A lysine on a helix of the target, a DUF2249 domain-containing protein from Bacteroidota, stood out at this site, where it met acidic residues of an antibody Fv's light chain. Nearby, heavy-chain CDR-H3 ran along a target strand, paired with it backbone to backbone. All structures and binding effects described here were computed, and however plausible, none was measured.

Target sequence: MPTEKQEEIILNIPKVEPQQKHALIFKVFETQQPGASFIIHNNHDPKPVFYQLQALHGDTFSWDYLQQGPQWWDIRVSKNLESSK

Starting Fv: VH: EVQLVQSGAEVKKPGASVKVSCKASGYSISGSNLHWVRQAPGQGLEWIGGIDVGNDETKYRQKFQGRVTMTADTSTSTVYMELSSLRSEDTAVYYCARLQFVISGGYITYTITVWGQGTLVTVSS VL: DVQVTQSPSSLSASVGDRVTITCRSSQSLDDSDGDSGLSWYLHKPGKAPQLLIYEIDSQASGVPDRFSGSGSGTDFTLTISSLQPEDFATYYCMQSRGLRLTFGQGTKVEIK

Computed backbone of the complex, before any changes:
């Protein structure tokens, strides 16, 4: 109903408890439908997350900087459409 | 880049209706929330209502309940606001606005991240 | 609906001045049972509003450092640390509890 988050959400990472930041990003990624995206908003480059997603999921997603510092990083993470034919 | 592009200015007589369109590009409006806000001359911003495109649920400010209808057409990536029984005080610039959900751990907030360019609706006899 | 009230309604300032605008809500926005937030927008005549601050103190992408937000409960503040020529505009706070939006009446910042 109204609580289902089907749209592109923003993760406001600086307000997330430090030990929960990666878990939240990974949970959102793993529950994301093919072709969907979300935005990481952070006060430093979350590039380690890119490498971790790539290690776990391969080339199943794209990573697009919308803002690349110096104060804020905004990244759109998009899950690829499935091509399993 | 996300953009919201609205239909052009309208001139209406009292008692008529107006339907303003808002076409989205740069993202899928499926499951998104789009809201409408107006500004009458010399006045501040006033929320009219919003639509959850995913389930077509609407919320309207009470003063507009019964006069406003918001709809969406996902095939054209367009949302509409129709305001009926127009009065001179409905003269305003009408904005569509994308409301995004922001997650900060255990809670969700809502913010307007993208605004349309505005549509002037003039109601005069 | 939750109401928000801004203060002052207008102010005059010079380039380089520190400007403070307050917003008060009729209910606490700290309620953990409701999804709510306070955001700030800049609006110039003939242009669409622009998001400055969301979730009380989070700067939107591309917004200069001089804009900051603070507050809790019912009392919130937008601060412009060193006013620039492009900052003469009307500023609005907005609350969004329950996907029902209310704006403050606006604060017009004018050149002195």
């Amino acid at each position: 109903m109204p609580t289902e988050k089907q749209e592109e959400i923003i993760l406001n990472i600086p307000k997330v408890e430090p030990q929960q930041k990666h878990a939240l990003i990974f949970k959102v990624f793993e529950t994301q439908q093919p072709g969907a995206s979300f935005i990481i908003h952070n006060n430093h480059d979350p590039k380690p997350v890119f490498y971790q997603l790539q290690a776990l999921h391969g080339d199943t997603f794209s990573w697009d900087y919308l803002q690349q510092g110096p104060q804020w990083w905004d990244i759109r993470v998009s899950k690829n459409l499935e091509s399993s034919k | 880049e996300v953009q919201l592009v609205q239909s052009g200015a309208e001139v209406k007589k009292p008692g008529a209706s107006v339907k303003v369109s808002c076409k989205a590009s740069g993202y899928s409006i499926s499951g998104s929330n789009l809201h409408w806000v107006r500004q009458a001359p010399g006045q501040g911003l006033e929320w009219i209502g919003g639509i959850d495109v995913g389930n077509d649920e609407t919320k309207y400010r009470q003063k507009f309940q019964g006069r406003v209808t918001m709809t969406a057409d996902t095939s054209t990536s367009t949302v509409y606001m129709e305001l009926s029984s127009l009065r001179s005080e409905d003269t305003a610039v009408y904005y569509c606005a994308r409301l995004q959900f922001v997650i900060s751990g255990g809670y969700i907030t809502y913010t307007i991240t993208v605004w349309g360019q505005g549509t002037l609706v003039t109601v005069s006899s | 609906d939750v109401q928000v009230t801004q203060s002052p309604s207008s102010l005059s300032a010079s380039v380089g001045d520190r400007v403070t605008i307050t917003c008060r809500s009729s209910q606490s926005l700290d309620d953990s049972d409701g999804d709510s937030g306070l955001s700030w927008y800049l609006h110039k005549p003939g242009k669409a509003p622009q998001l400055l601050i969301y979730e009380i103190d989070s700067q939107a992408s591309g917004v200069p450092d001089r804009f900051s937000g603070s507050g809790s409960g019912t009392d919130f503040t937008l601060t412009i640390s060193s006013l620039q020529p492009e900052d003469f505009a009307t500023y609005y706070c907005m609350q969004s509890r329950g996907l029902r939006l209310t704006f403050g009446q606006g604060t017009k910042v004018e050149i002195k």

Residues are numbered sequentially along each chain, without an antibody numbering scheme. Each design was made from the best one so far, called the reference, and compared with it.

## Design 1: heavy-chain Ser104

Heavy-chain Ser104→Thr was predicted to be harmful. The CDR-H3 serine had only grazed target Asn12, Lys15 and Val16, whereas threonine rested against Lys15. That added contact did not explain the result, though a branched side chain may have suited the loop poorly.

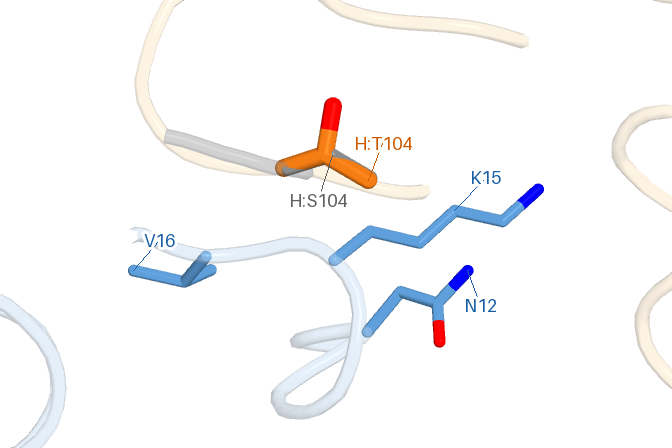
Heavy-chain Ser104→Thr, with the old side chain in gray, the new one in orange, and target Asn12, Lys15 and Val16 in blue. These views use one predicted model apiece and draw its polar contacts as dashes; the text counts only contacts that most of the models share.

## Design 2: heavy-chain Ile103

Predicted binding was stronger with heavy-chain Ile103→Leu, and this design became the reference. Leucine kept the backbone hydrogen bonds to target Ile10 and Asn12 and the packing against Ile9 and Leu11, while also reaching Leu24 on a helix. Branching farther from the backbone probably fitted this hydrophobic patch better.

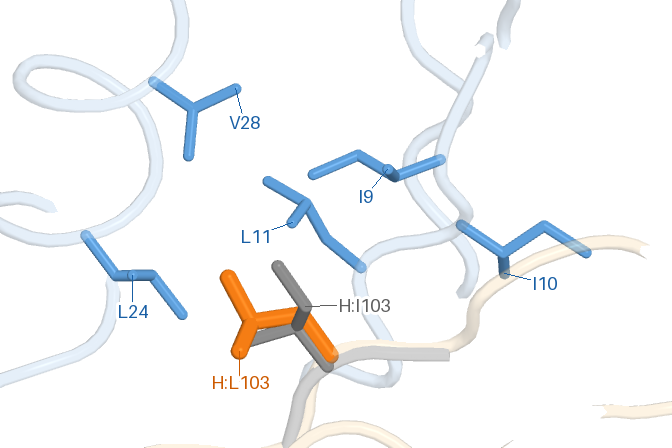
Heavy-chain Ile103→Leu with target Ile9, Ile10, Leu11, Leu24 and Val28.

## Design 3: heavy-chain Ser30

Heavy-chain Ser30→Asp, in CDR-H1, was predicted to be harmless but offered no gain and was not kept. Serine had lain against target Glu4, while aspartate lay against Lys5, as might suit its negative charge. Elsewhere, one hydrogen bond formed and a few contacts disappeared, with no net effect.

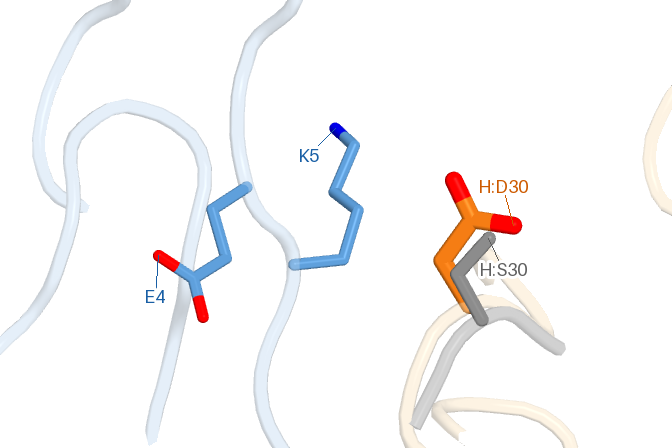
Heavy-chain Ser30→Asp with target Glu4 and Lys5.

## Design 4: heavy-chain Ser104

Heavy-chain Ser104→Trp was predicted to be severely damaging. No reliable pose emerged, so the new contacts were unknown. Serine had sat close to target Asn12, Lys15 and Val16, and together with the threonine result, this suggested little room for a larger side chain.

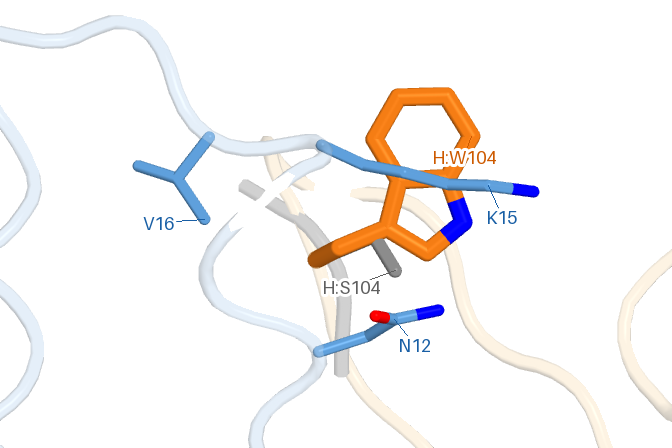
Heavy-chain Ser104→Trp with target Asn12, Lys15 and Val16.

## Design 5: light-chain Asp57

The predicted effect of light-chain Asp57→Trp was strongly negative. This CDR-L2 aspartate had formed a salt bridge with target Lys15, which tryptophan could not replace. The complex could not be modelled with confidence, so lost charge and added bulk both remained possible causes.

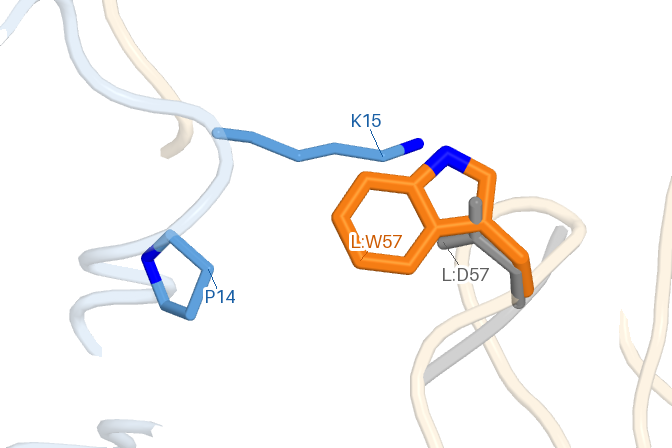
Light-chain Asp57→Trp with target Pro14 and Lys15.

## Design 6: heavy-chain Phe101

Heavy-chain Phe101→Leu was predicted to be tolerated, leaving the reference in place. Both residues packed against target Ile9 and made a backbone hydrogen bond with Ile10. This CDR-H3 position apparently did not need an aromatic ring.

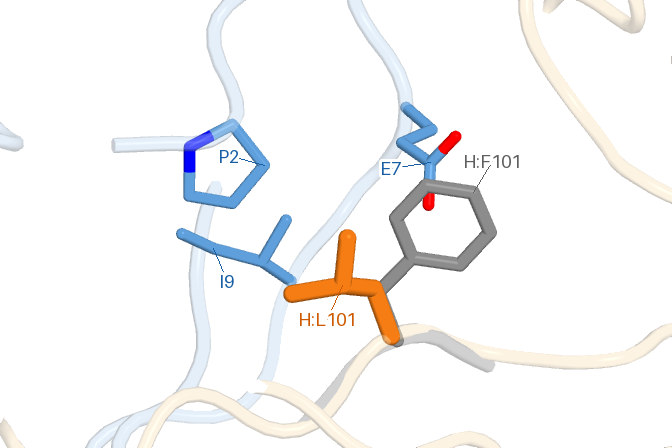
Heavy-chain Phe101→Leu with target Pro2, Glu7 and Ile9.

## Design 7: heavy-chain Ser30

With heavy-chain Ser30→Lys, predicted binding was much weaker. Lysine gave up serine's contact with target Glu4 and only brushed Gln6, while heavy-chain Ser32 lost a backbone hydrogen bond to target Glu7. That bond had also vanished with the tolerated aspartate, so lysine's length or its positive charge near target Lys5 seemed a likelier cause.

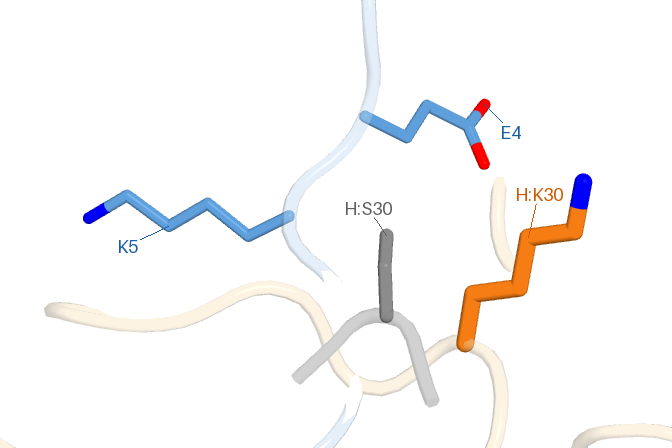
Heavy-chain Ser30→Lys with target Glu4 and Lys5.

## Design 8: light-chain Tyr54

Light-chain Tyr54→Phe was predicted to stabilize the complex greatly and was carried forward. The framework tyrosine had both packed against and hydrogen-bonded to target His41. Phenylalanine lay against Asn12 as well as His41, and light-chain Gln59 gained a backbone hydrogen bond to that histidine. Removing the hydroxyl may have let this region settle more snugly, outweighing losses elsewhere that included the contact of heavy-chain Val102 with target Ile10.

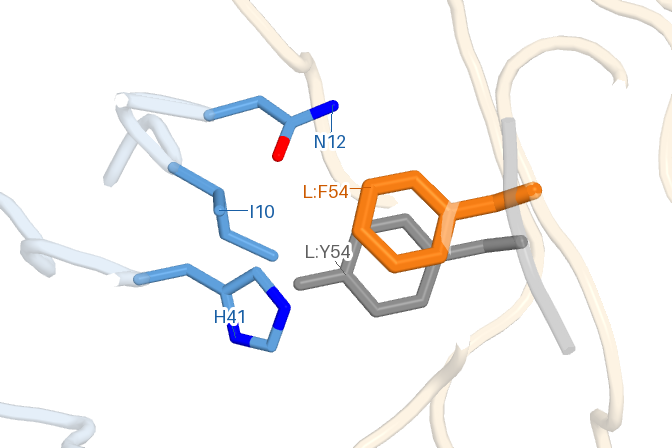
Light-chain Tyr54→Phe with target Ile10, Asn12 and His41.

## Design 9: light-chain Asp35

Light-chain Asp35→Tyr, in CDR-L1, left predicted binding about the same and was not adopted. A salt bridge to target Lys15 disappeared, and tyrosine found no lasting contact. The bridge may have been dispensable because light-chain Asp57 also paired with that lysine.

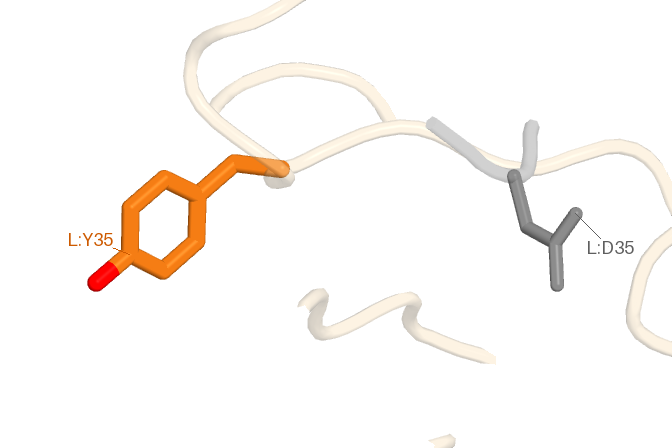
Light-chain Asp35→Tyr, with the old binder laid onto the new pose and no target residue near enough to draw.

## Design 10: heavy-chain Gln100

Heavy-chain Gln100→Asn was predicted to be very harmful. Like glutamine, asparagine hydrogen-bonded to the backbone of target Glu8 and touched Ile10, although heavy-chain Leu103 lost its packing against target Ile9. The shorter side chain may have strained CDR-H3, but the contacts did not account for so large an effect.

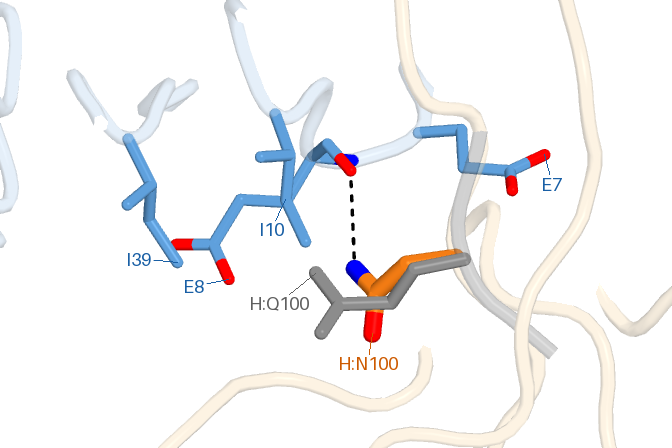
Heavy-chain Gln100→Asn with target Glu7, Glu8, Ile10 and Ile39.

## Design 11: heavy-chain Gly26

For heavy-chain Gly26→Ala, the predicted effect was negative. Glycine had scarcely reached target Arg76, and alanine made no persistent contact. With so little changing at this position, a need for glycine's backbone freedom in CDR-H1 was one possible explanation.

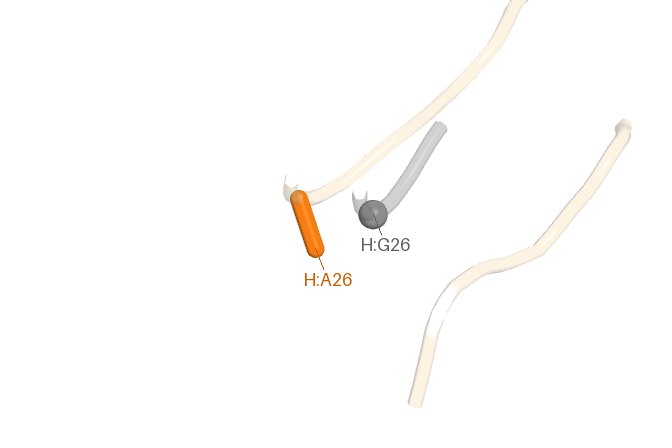
Heavy-chain Gly26→Ala, with no target residue near enough to draw.

## Design 12: heavy-chain Phe101

Heavy-chain Phe101→Tyr was predicted to be harmless, without displacing the reference. Tyrosine retained the contact with target Ile9 and the backbone bond to Ile10, and touched Pro2 in place of Glu7. Heavy-chain Tyr110 gained a hydrogen bond to target Glu7 while heavy-chain Leu103 slipped off target Ile9, so gains and losses may have cancelled.

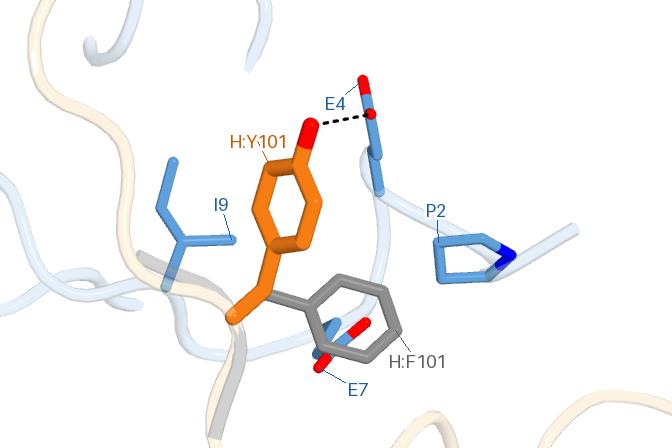
Heavy-chain Phe101→Tyr with target Pro2, Glu4, Glu7 and Ile9.

## Design 13: light-chain Gln59

The predicted effect of light-chain Gln59→Trp was neutral, and the edit was set aside. This CDR-L2 position kept its backbone hydrogen bond to target His41 and its packing against Trp72, but lost its hydrogen bond to Trp72. Either that bond mattered little or the larger ring made up for it.

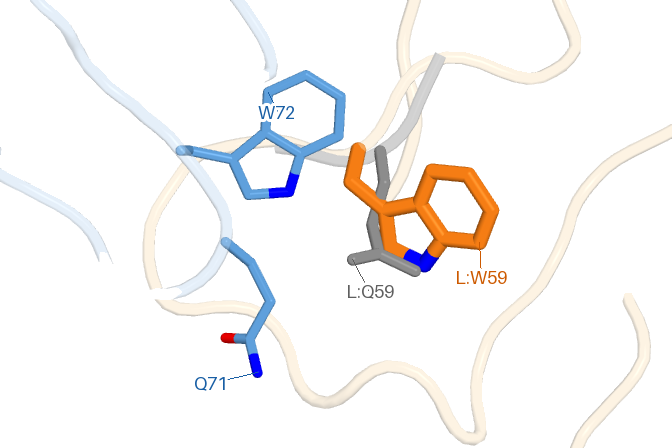
Light-chain Gln59→Trp with target Gln71 and Trp72.

## Design 14: heavy-chain Leu99

Heavy-chain Leu99→His was predicted to destabilize the complex severely. Both residues made only glancing contact with target Glu7, so the interface offered no clear explanation. Leucine may have supported the shape of CDR-H3 in a way that the more polar histidine could not.

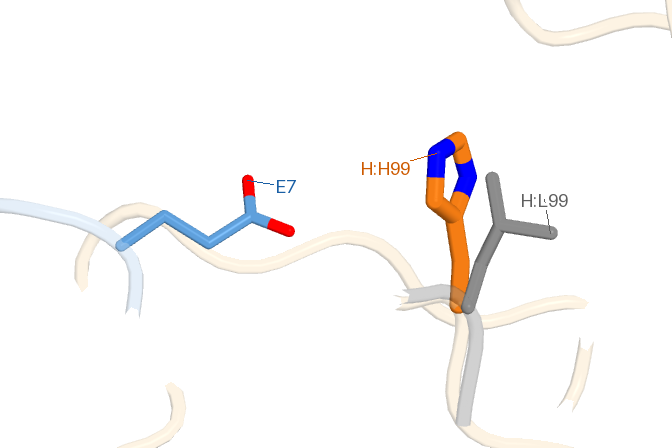
Heavy-chain Leu99→His with target Glu7.

## Design 15: light-chain Phe54

Predicted binding was far weaker after light-chain Phe54→Leu. Where phenylalanine had packed against target Asn12 and His41, leucine hardly reached either. Taken with the tyrosine comparison, this suggested that the site favored a flat aromatic ring without a hydroxyl, and that hydrophobicity alone was insufficient.

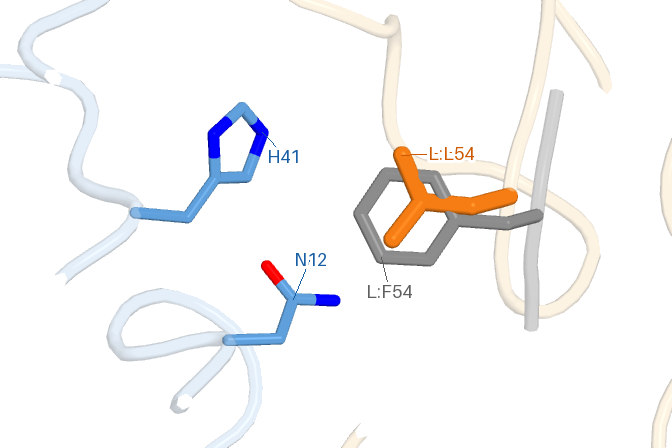
Light-chain Phe54→Leu with target Asn12 and His41.

## Design 16: heavy-chain Arg98

Heavy-chain Arg98→Ile was predicted to be highly damaging. The CDR-H3 arginine had formed a salt bridge with target Glu8, despite lying near the like-charged Arg76. Isoleucine held no stable contact, and heavy-chain Gln100 lost its hydrogen bond to the target Glu8 backbone. The bridge probably anchored the loop and outweighed any repulsion.

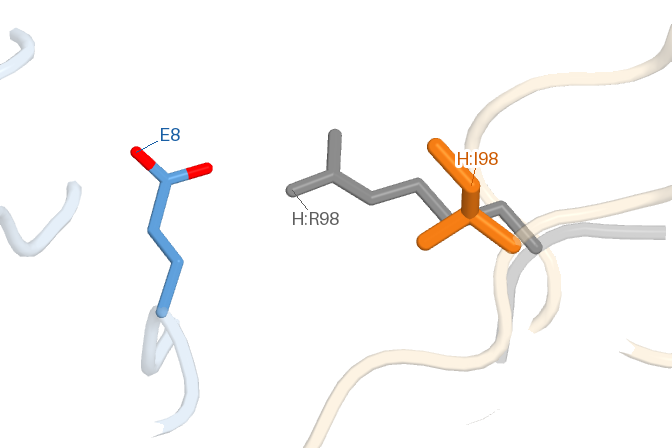
Heavy-chain Arg98→Ile with target Glu8.

## Design 17: heavy-chain Phe101

Heavy-chain Phe101→Lys was predicted to be advantageous and gave the new reference. Lysine preserved the packing against target Glu7 and Ile9 and the backbone bond with Ile10, and added a salt bridge to Glu7. Its hydrocarbon stem apparently stood in for the ring, while its tip supplied a charge that phenylalanine, leucine and tyrosine all lacked.

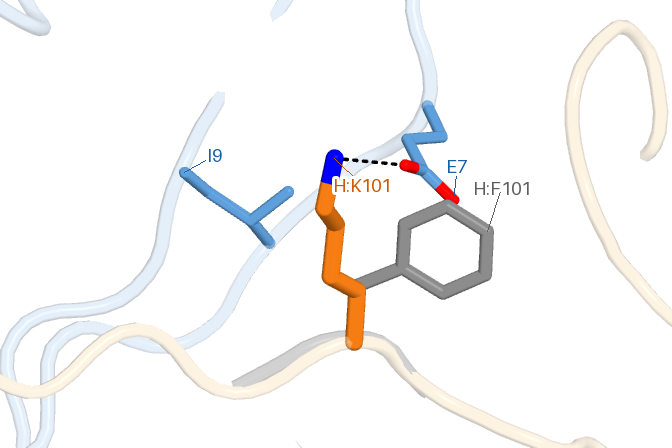
Heavy-chain Phe101→Lys with target Glu7 and Ile9.

## Design 18: light-chain Glu55

Light-chain Glu55→Gln was predicted to be tolerated, with no gain, and was not retained. Glutamine reproduced the hydrogen bond to target Asn12, along with the backbone hydrogen bond to Lys15 and the packing against it. This CDR-L2 position seemed to rely on shape and hydrogen bonding more than on charge.

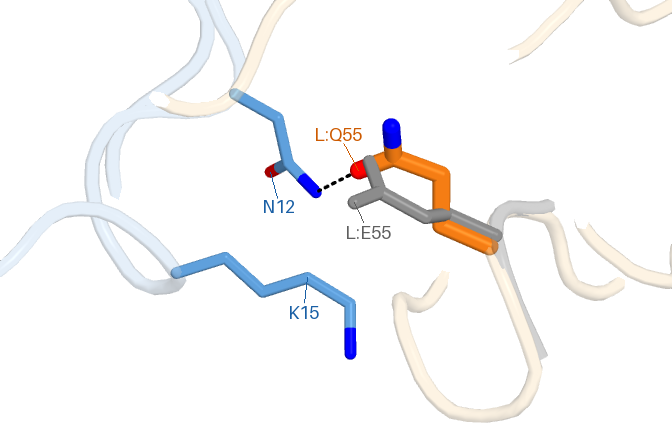
Light-chain Glu55→Gln with target Asn12 and Lys15.

## The final design and its interface

The best was design 17, which combined heavy-chain Phe101→Lys + heavy-chain Ile103→Leu + light-chain Tyr54→Phe. Its predicted binding was far stronger than that of the starting Fv, and its interface was modelled with confidence.

Final Fv: VH: EVQLVQSGAEVKKPGASVKVSCKASGYSISGSNLHWVRQAPGQGLEWIGGIDVGNDETKYRQKFQGRVTMTADTSTSTVYMELSSLRSEDTAVYYCARLQKVLSGGYITYTITVWGQGTLVTVSS VL: DVQVTQSPSSLSASVGDRVTITCRSSQSLDDSDGDSGLSWYLHKPGKAPQLLIFEIDSQASGVPDRFSGSGSGTDFTLTISSLQPEDFATYYCMQSRGLRLTFGQGTKVEIK

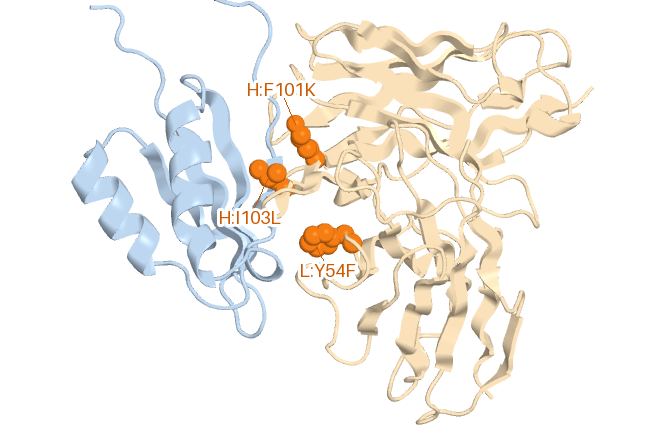
The whole final complex, with the target in pale blue, the binder in pale orange and the side chains that differ from the start as orange spheres.

Along the target strand, the predictions favored a CDR-H3 backbone paired with Ile10 and Asn12, with side chains matched to their neighbors. Positive heavy-chain Arg98 and Lys101 met target Glu8 and Glu7, respectively. Heavy-chain Gln100 offered a long amide to the target Glu8 backbone, and heavy-chain Leu103 covered the hydrophobic patch of target Ile9, Leu11 and Leu24.

On the light-chain side, they favored phenylalanine at position 54 against target Asn12 and His41, and aspartate at 57 opposite target Lys15. Light-chain positions 35, 55 and 59 accepted the replacements tried, so not every salt bridge or hydrogen bond appeared essential.

The predictions argued against enlarging heavy-chain Gly26 or Ser104, shortening heavy-chain Gln100, and placing lysine at heavy-chain position 30 or histidine at 99. They also disfavored leucine in place of the ring at light-chain position 54, and trading the charge of heavy-chain Arg98 or light-chain Asp57 for a hydrophobic side chain.